Fitting a minibinder to a Rhodobacterales exonuclease domain

This site on an exonuclease domain-containing protein from Rhodobacterales mixes exposed aromatic rings with acidic side chains and polar loops. A binder must cover the nonpolar surfaces while offering partners to the polar groups it takes out of water.

Target sequence: MLIFMDFEASSLASDSWPIEIGLSWIDPDGTVHSVGKLIRPDPAWQETAWSEQSADVHRIPRSDLDDADPAEEVARWAIDTIGDARLIADAPEFDQRWLDRLLSTSPNPPTLPIYDFHQAAWTAFTKDGNPISAALDAVYEKRERRRTVHRAAQDAADLAHAWRAGLRVLGRLP

Starting 73-residue minibinder: MLSDEELNQRQTETMIGLEPELERLMKEKGMTLEEAIEEIKKAFREKFPDISEERINLLVKYFLYRFKFRMRR

At the start, the binder's first helix lies against target Gln119, Trp122 and the loop around Gly129. Its third helix crosses target Trp122 and Tyr140 and extends basic side chains toward nearby acids. All structures and outcomes here are computed predictions about the interface, not measurements. Each candidate mutates the running best, initially the starting binder.

1. Mutating aspartate 4 to proline, asparagine 8 to aspartate and phenylalanine 69 to leucine gives a large predicted loss. Originally, binder Asp4 and Asn8 lie by the target's Gly129 loop, while Phe69 rests on target His118, Tyr140, Arg143 and Glu144. The candidate cannot be placed reliably, so its contacts are unknown. Proline may disturb the first helix, or aspartate may suit the loop poorly, but no mutation can be singled out.

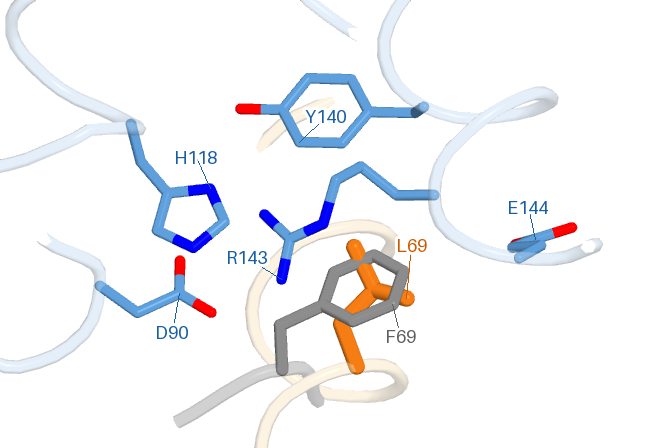
Phenylalanine 69 to leucine near target His118, Tyr140 and Arg143, with the old side chain gray, the new one orange and target residues blue. Only one of the repeated predictions is pictured each time, with dashes for its possible hydrogen bonds; the text counts only contacts that most of the models share.

2. With glutamine 9 to phenylalanine, tyrosine 65 to leucine and arginine 70 to leucine, predicted affinity falls sharply. Binder Phe9 gains contact with target Gln119, and Leu65 keeps target Tyr140 but no longer reaches Glu144. Position 70 trades a salt bridge to target Glu93 for contact with Ala91. The added nonpolar surface probably fails to repay the lost charge pairing.

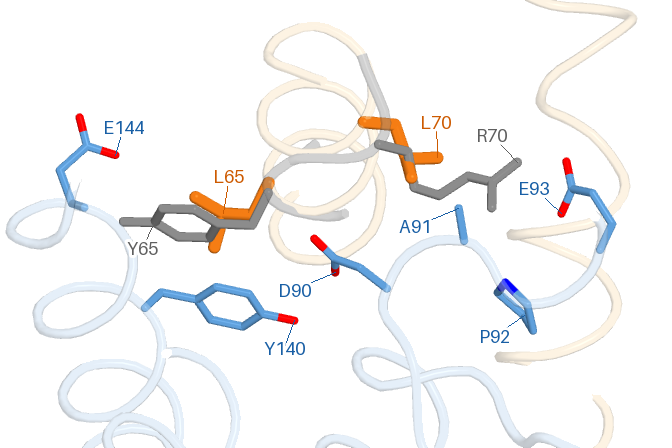
Arginine 70 to leucine and tyrosine 65 to leucine, with target Ala91, Glu93, Tyr140 and Glu144.

3. Combining glutamate 13 to glycine, tyrosine 65 to lysine and phenylalanine 69 to leucine brings a predicted gain. Binder Lys65 still lies on target Tyr140 and takes over the salt bridge to target Glu144 from binder Lys68. The smaller Leu69 retains target Tyr140 and Arg143, while Gly13 removes an acid that only grazed target Gln119. Better charge matching may explain the gain, though the credit cannot be divided. All three mutations enter the running best.

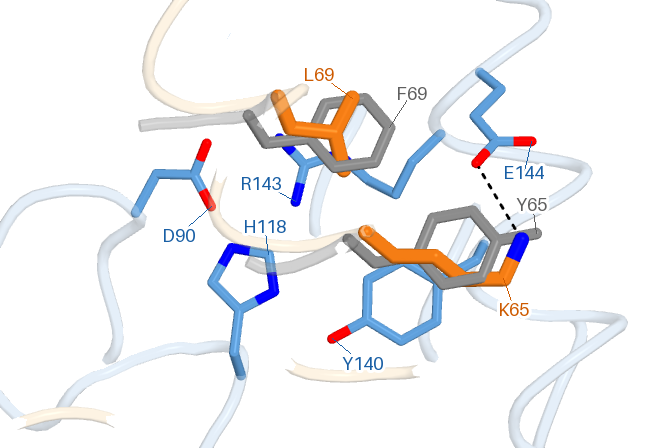
Phenylalanine 69 to leucine and tyrosine 65 to lysine, beside target Tyr140, Arg143 and Glu144.

4. Changing arginine 66 to glutamine makes the modelled interface deteriorate severely. This third-helix arginine pairs with target Asp116 and leans on His118 and Trp122; glutamine keeps only the histidine contact. Binder Arg70 also loses its bridge to target Glu93. Since the mutation stands alone, it suggests that position 66 needs arginine's charge, its reach or both.

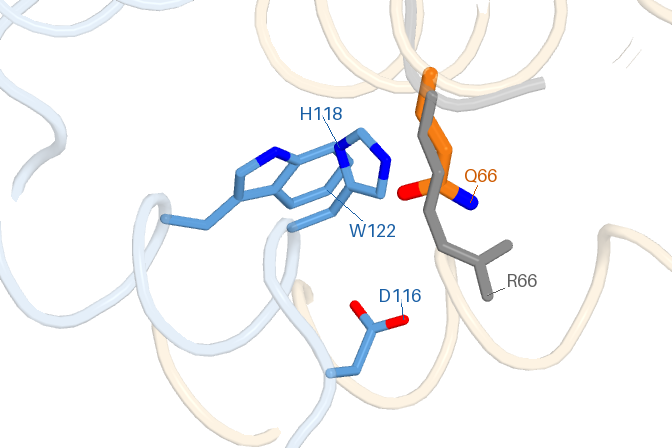
Arginine 66 to glutamine, facing target Asp116, His118 and Trp122.

5. This candidate takes glutamine 9 to asparagine, leucine 58 to valine and leucine 69 to arginine, and predicted binding is greatly reduced. Binder Asn9 gains hydrogen bonds, and Val58 stays against target Pro131. The new Arg69 reaches target Asp90 and Thr148, but leaves Tyr140 and sits close to the positive Arg143. Repulsion and lost packing may outweigh the added polar contacts.

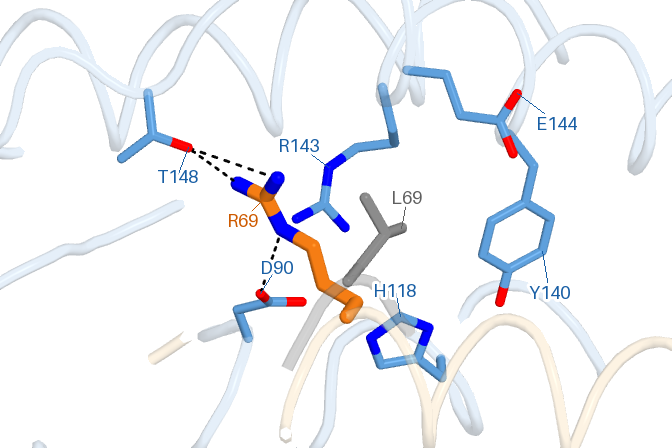
Leucine 69 to arginine among target Asp90, Tyr140, Arg143 and Thr148.

6. Together, leucine 58 to serine, lysine 65 to arginine and leucine 69 to tyrosine produce a large predicted loss. Binder Arg65 adds a salt bridge to target Asp137, but Ser58 hardly reaches target Pro131, and Tyr69 touches target Arg143 without covering Tyr140. Giving up the nonpolar contacts of the leucines is a plausible cause.

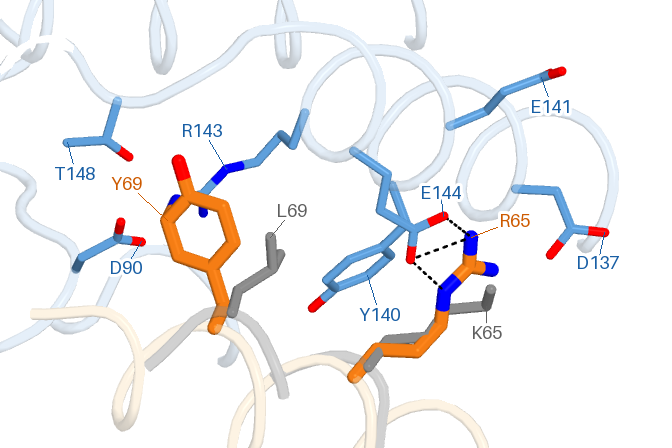
Leucine 69 to tyrosine and lysine 65 to arginine, with target Asp137, Tyr140, Arg143 and Glu144.

7. On mutating threonine 12 to phenylalanine, predicted affinity rises. The first-helix threonine hydrogen-bonds to target Gln119 and touches Trp122. Phenylalanine gives up that bond but spreads across target His118, Gln119 and Trp122, and binder Glu5 gains contact with target Gly129. A broad ring seems to suit this partly aromatic patch better than a small polar group. Phe12 joins the running best.

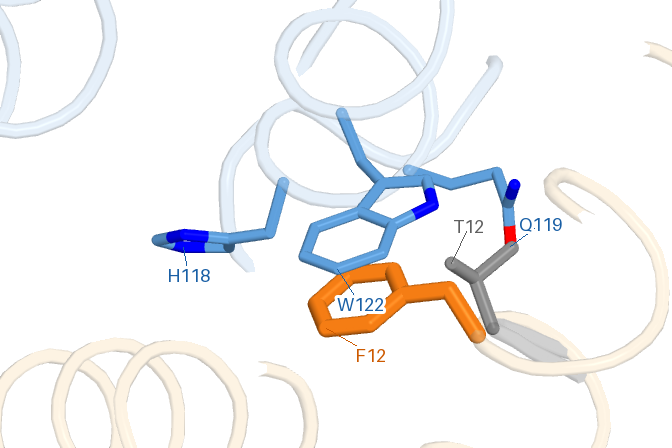
Threonine 12 to phenylalanine against target His118, Gln119 and Trp122.

8. Taking phenylalanine 12 to valine reduces predicted binding. Valine still meets target Gln119 and Trp122 but, like the similarly shaped threonine, falls short of His118. Binder Asn8 also loses contacts with target Trp122. Comparing the three side chains suggests that size and shape matter here beyond simply being nonpolar.

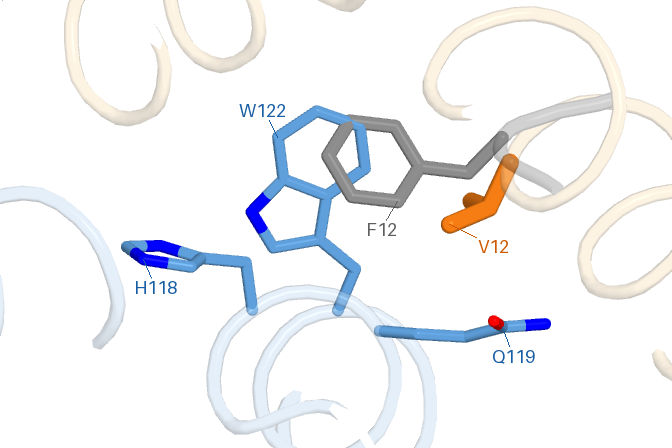
Phenylalanine 12 to valine against target His118, Gln119 and Trp122.

9. After glutamate 5 to glutamine, glutamine 9 to aspartate and leucine 59 to alanine, predicted binding is essentially unchanged. Binder position 5 shifts its hydrogen bonds from target Asp128 and Gly129 to Thr123 and Thr126. Binder Asp9 also bonds to target Thr123, while Ala59 largely withdraws from target Trp122. These exchanges may offset one another, and the running best stays as it is.

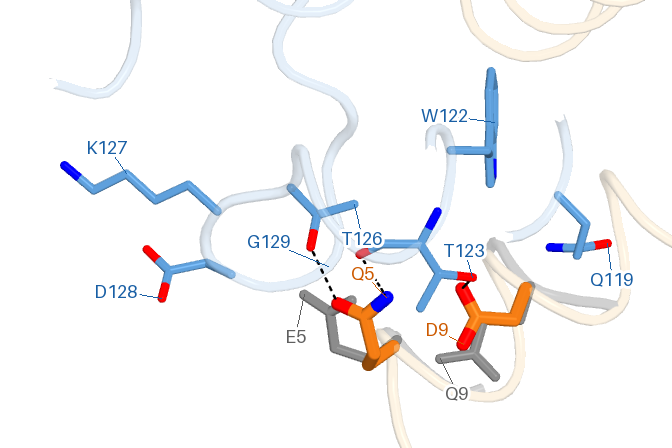
Glutamate 5 to glutamine and glutamine 9 to aspartate, near target Gln119, Thr123, Thr126 and Gly129.

10. With glutamate 5 to glutamine, arginine 55 to leucine and leucine 59 to alanine, the modelled interface deteriorates. Binder Arg55, in the third helix, hydrogen-bonds to target Gly129 and Asn130; leucine instead rests against Trp122 and Pro131. Binder Ala59 still touches target Trp122, but Gln5 makes almost no contact. The previous candidate tolerates both Gln5 and Ala59, so suspicion falls on the lost arginine bonds, although the two also differ at position 9.

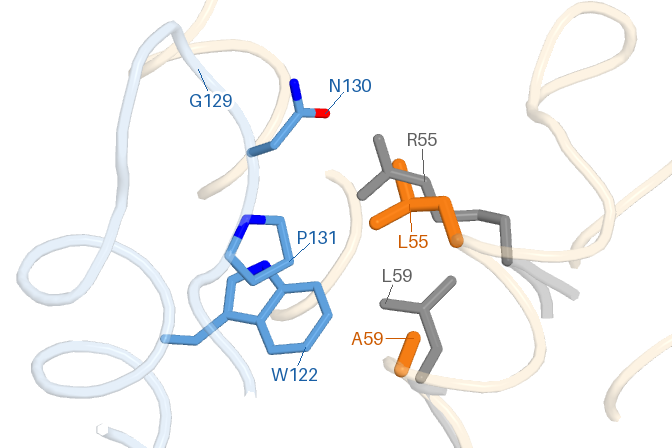
Arginine 55 to leucine and leucine 59 to alanine, beside target Trp122, Gly129, Asn130 and Pro131.

11. Switching glutamate 54 to lysine leaves predicted affinity about level. Neither side chain makes lasting contact with the target from this third-helix position. Extra positive charge apparently offers little without a partner in reach, and the mutation is not kept.

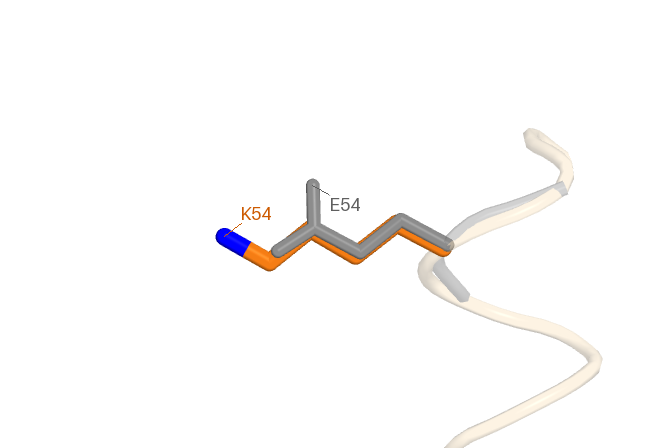
Glutamate 54 to lysine, with no target residue near enough to draw.

12. Mutating leucine 58 to isoleucine, tyrosine 62 to methionine and arginine 72 to leucine causes a steep fall in predicted affinity. Binder Ile58 meets target Trp122. Methionine preserves the tyrosine's packing against target Trp122, Leu136 and Tyr140, but loses its hydrogen bonds to Ser133 and Asp137. Binder Leu72 gives up the bond to the backbone of target Arg146. With packing largely retained, the missing polar contacts are the likelier cause.

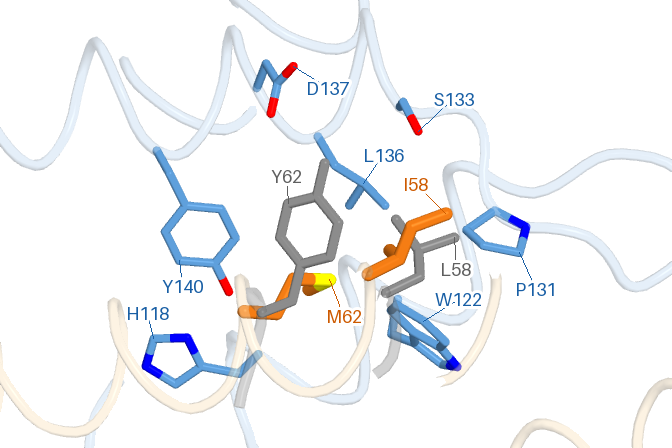
Tyrosine 62 to methionine and leucine 58 to isoleucine, with target Trp122, Ser133, Leu136, Asp137 and Tyr140.

13. For glutamate 5 to glutamine, leucine 58 to aspartate and leucine 59 to alanine, the result is a large predicted loss. Binder Gln5 bonds to target Thr123 and Thr126, as in candidate 9, and Ala59 remains against target Trp122. Where binder Leu58 only brushes the surface, aspartate now presses on target Pro131 without a salt bridge. Partly burying an unpaired charge could be costly, though that mutation is not tested alone.

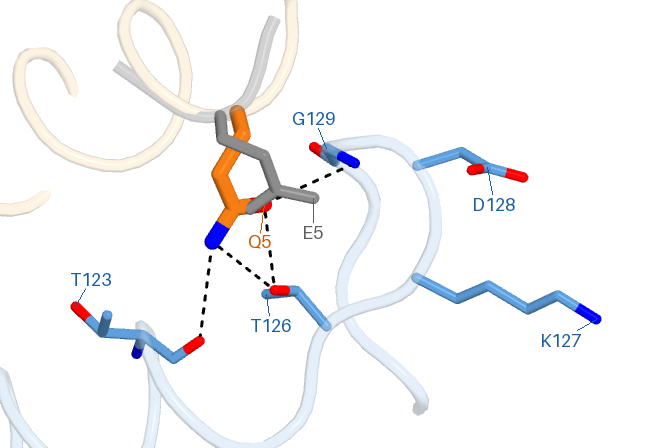
Glutamate 5 to glutamine near target Thr123, Thr126, Asp128 and Gly129.

14. Changing lysine 65 to arginine makes no appreciable difference to predicted binding. Both side chains lie along target Tyr140 and pair with Glu144. Arginine also reaches target Asp137, perhaps adding little because binder Lys61 already serves that acid. Lysine is retained, and the result points to positions 58 and 69 as the more probable trouble in candidate 6.

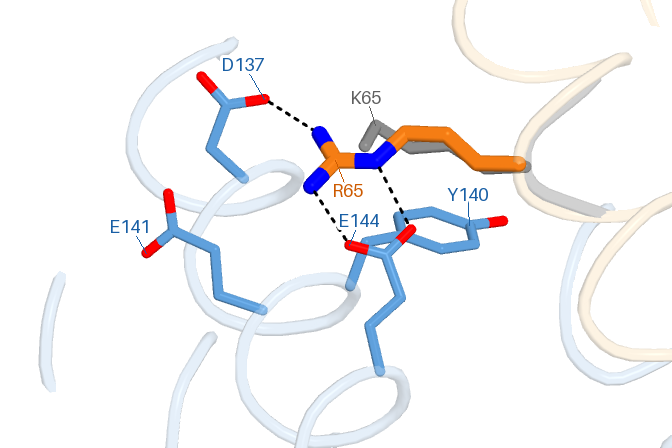
Lysine 65 to arginine alongside target Asp137, Tyr140 and Glu144.

15. With arginine 66 to glutamate, predicted binding is drastically reduced. No dependable bound arrangement emerges, so new contacts cannot be read. The mutation puts an acid where arginine pairs with target Asp116, presumably turning attraction into repulsion, in keeping with the loss for neutral glutamine.

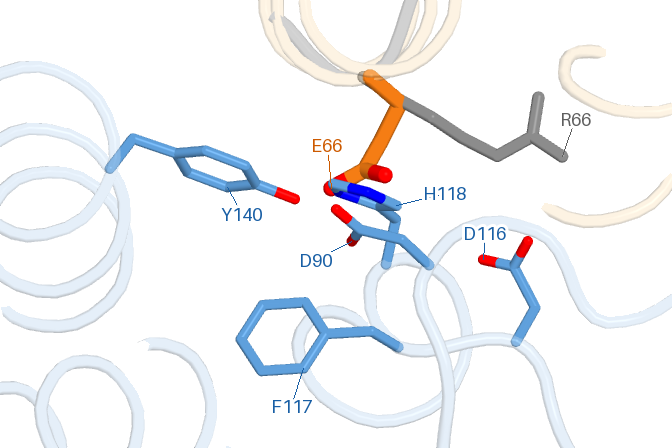
Arginine 66 to glutamate, overlaid on the running best's pose, with target Asp90, Asp116 and His118.

The best design overall is candidate 7, with a confidently modelled interface and a large predicted gain over the start. It carries threonine 12 to phenylalanine, glutamate 13 to glycine, tyrosine 65 to lysine and phenylalanine 69 to leucine.

Final sequence: MLSDEELNQRQFGTMIGLEPELERLMKEKGMTLEEAIEEIKKAFREKFPDISEERINLLVKYFLKRFKLRMRR

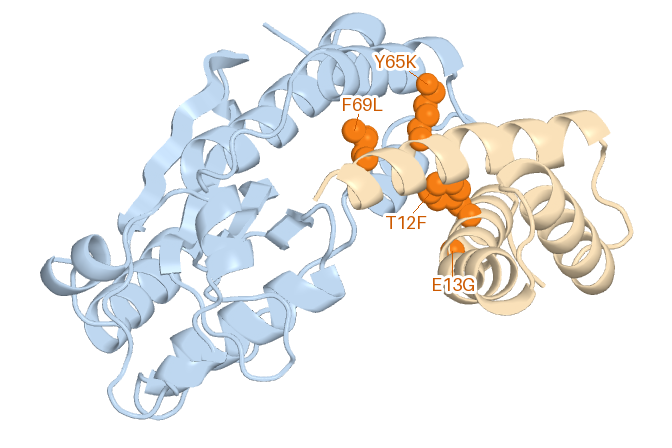
The final complex, with the target pale blue, the binder pale orange and side chains that differ from the start as orange spheres.

The predictions favor a binder that covers the target's aromatic surfaces and meets its acids with well-placed positive charges. Single mutations give the clearest guidance: a broad aromatic ring at binder position 12, over target His118, Gln119 and Trp122, and arginine at binder position 66, opposite target Asp116. At binder position 65, lysine and arginine serve about equally against target Tyr140 and Glu144.

Less directly, combined mutations favor leucine at binder position 69 against target Tyr140, a nonpolar residue at 58, and tyrosine at 62 for both packing and hydrogen bonding. They also support keeping binder Arg55, Arg70 and Arg72 to engage the target's loops and Glu93. The changes to avoid are removing or reversing the charge at binder position 66, shrinking position 12 and, more tentatively, making 58 polar or putting arginine or tyrosine at 69. An extra charge or salt bridge does not by itself ensure a predicted gain.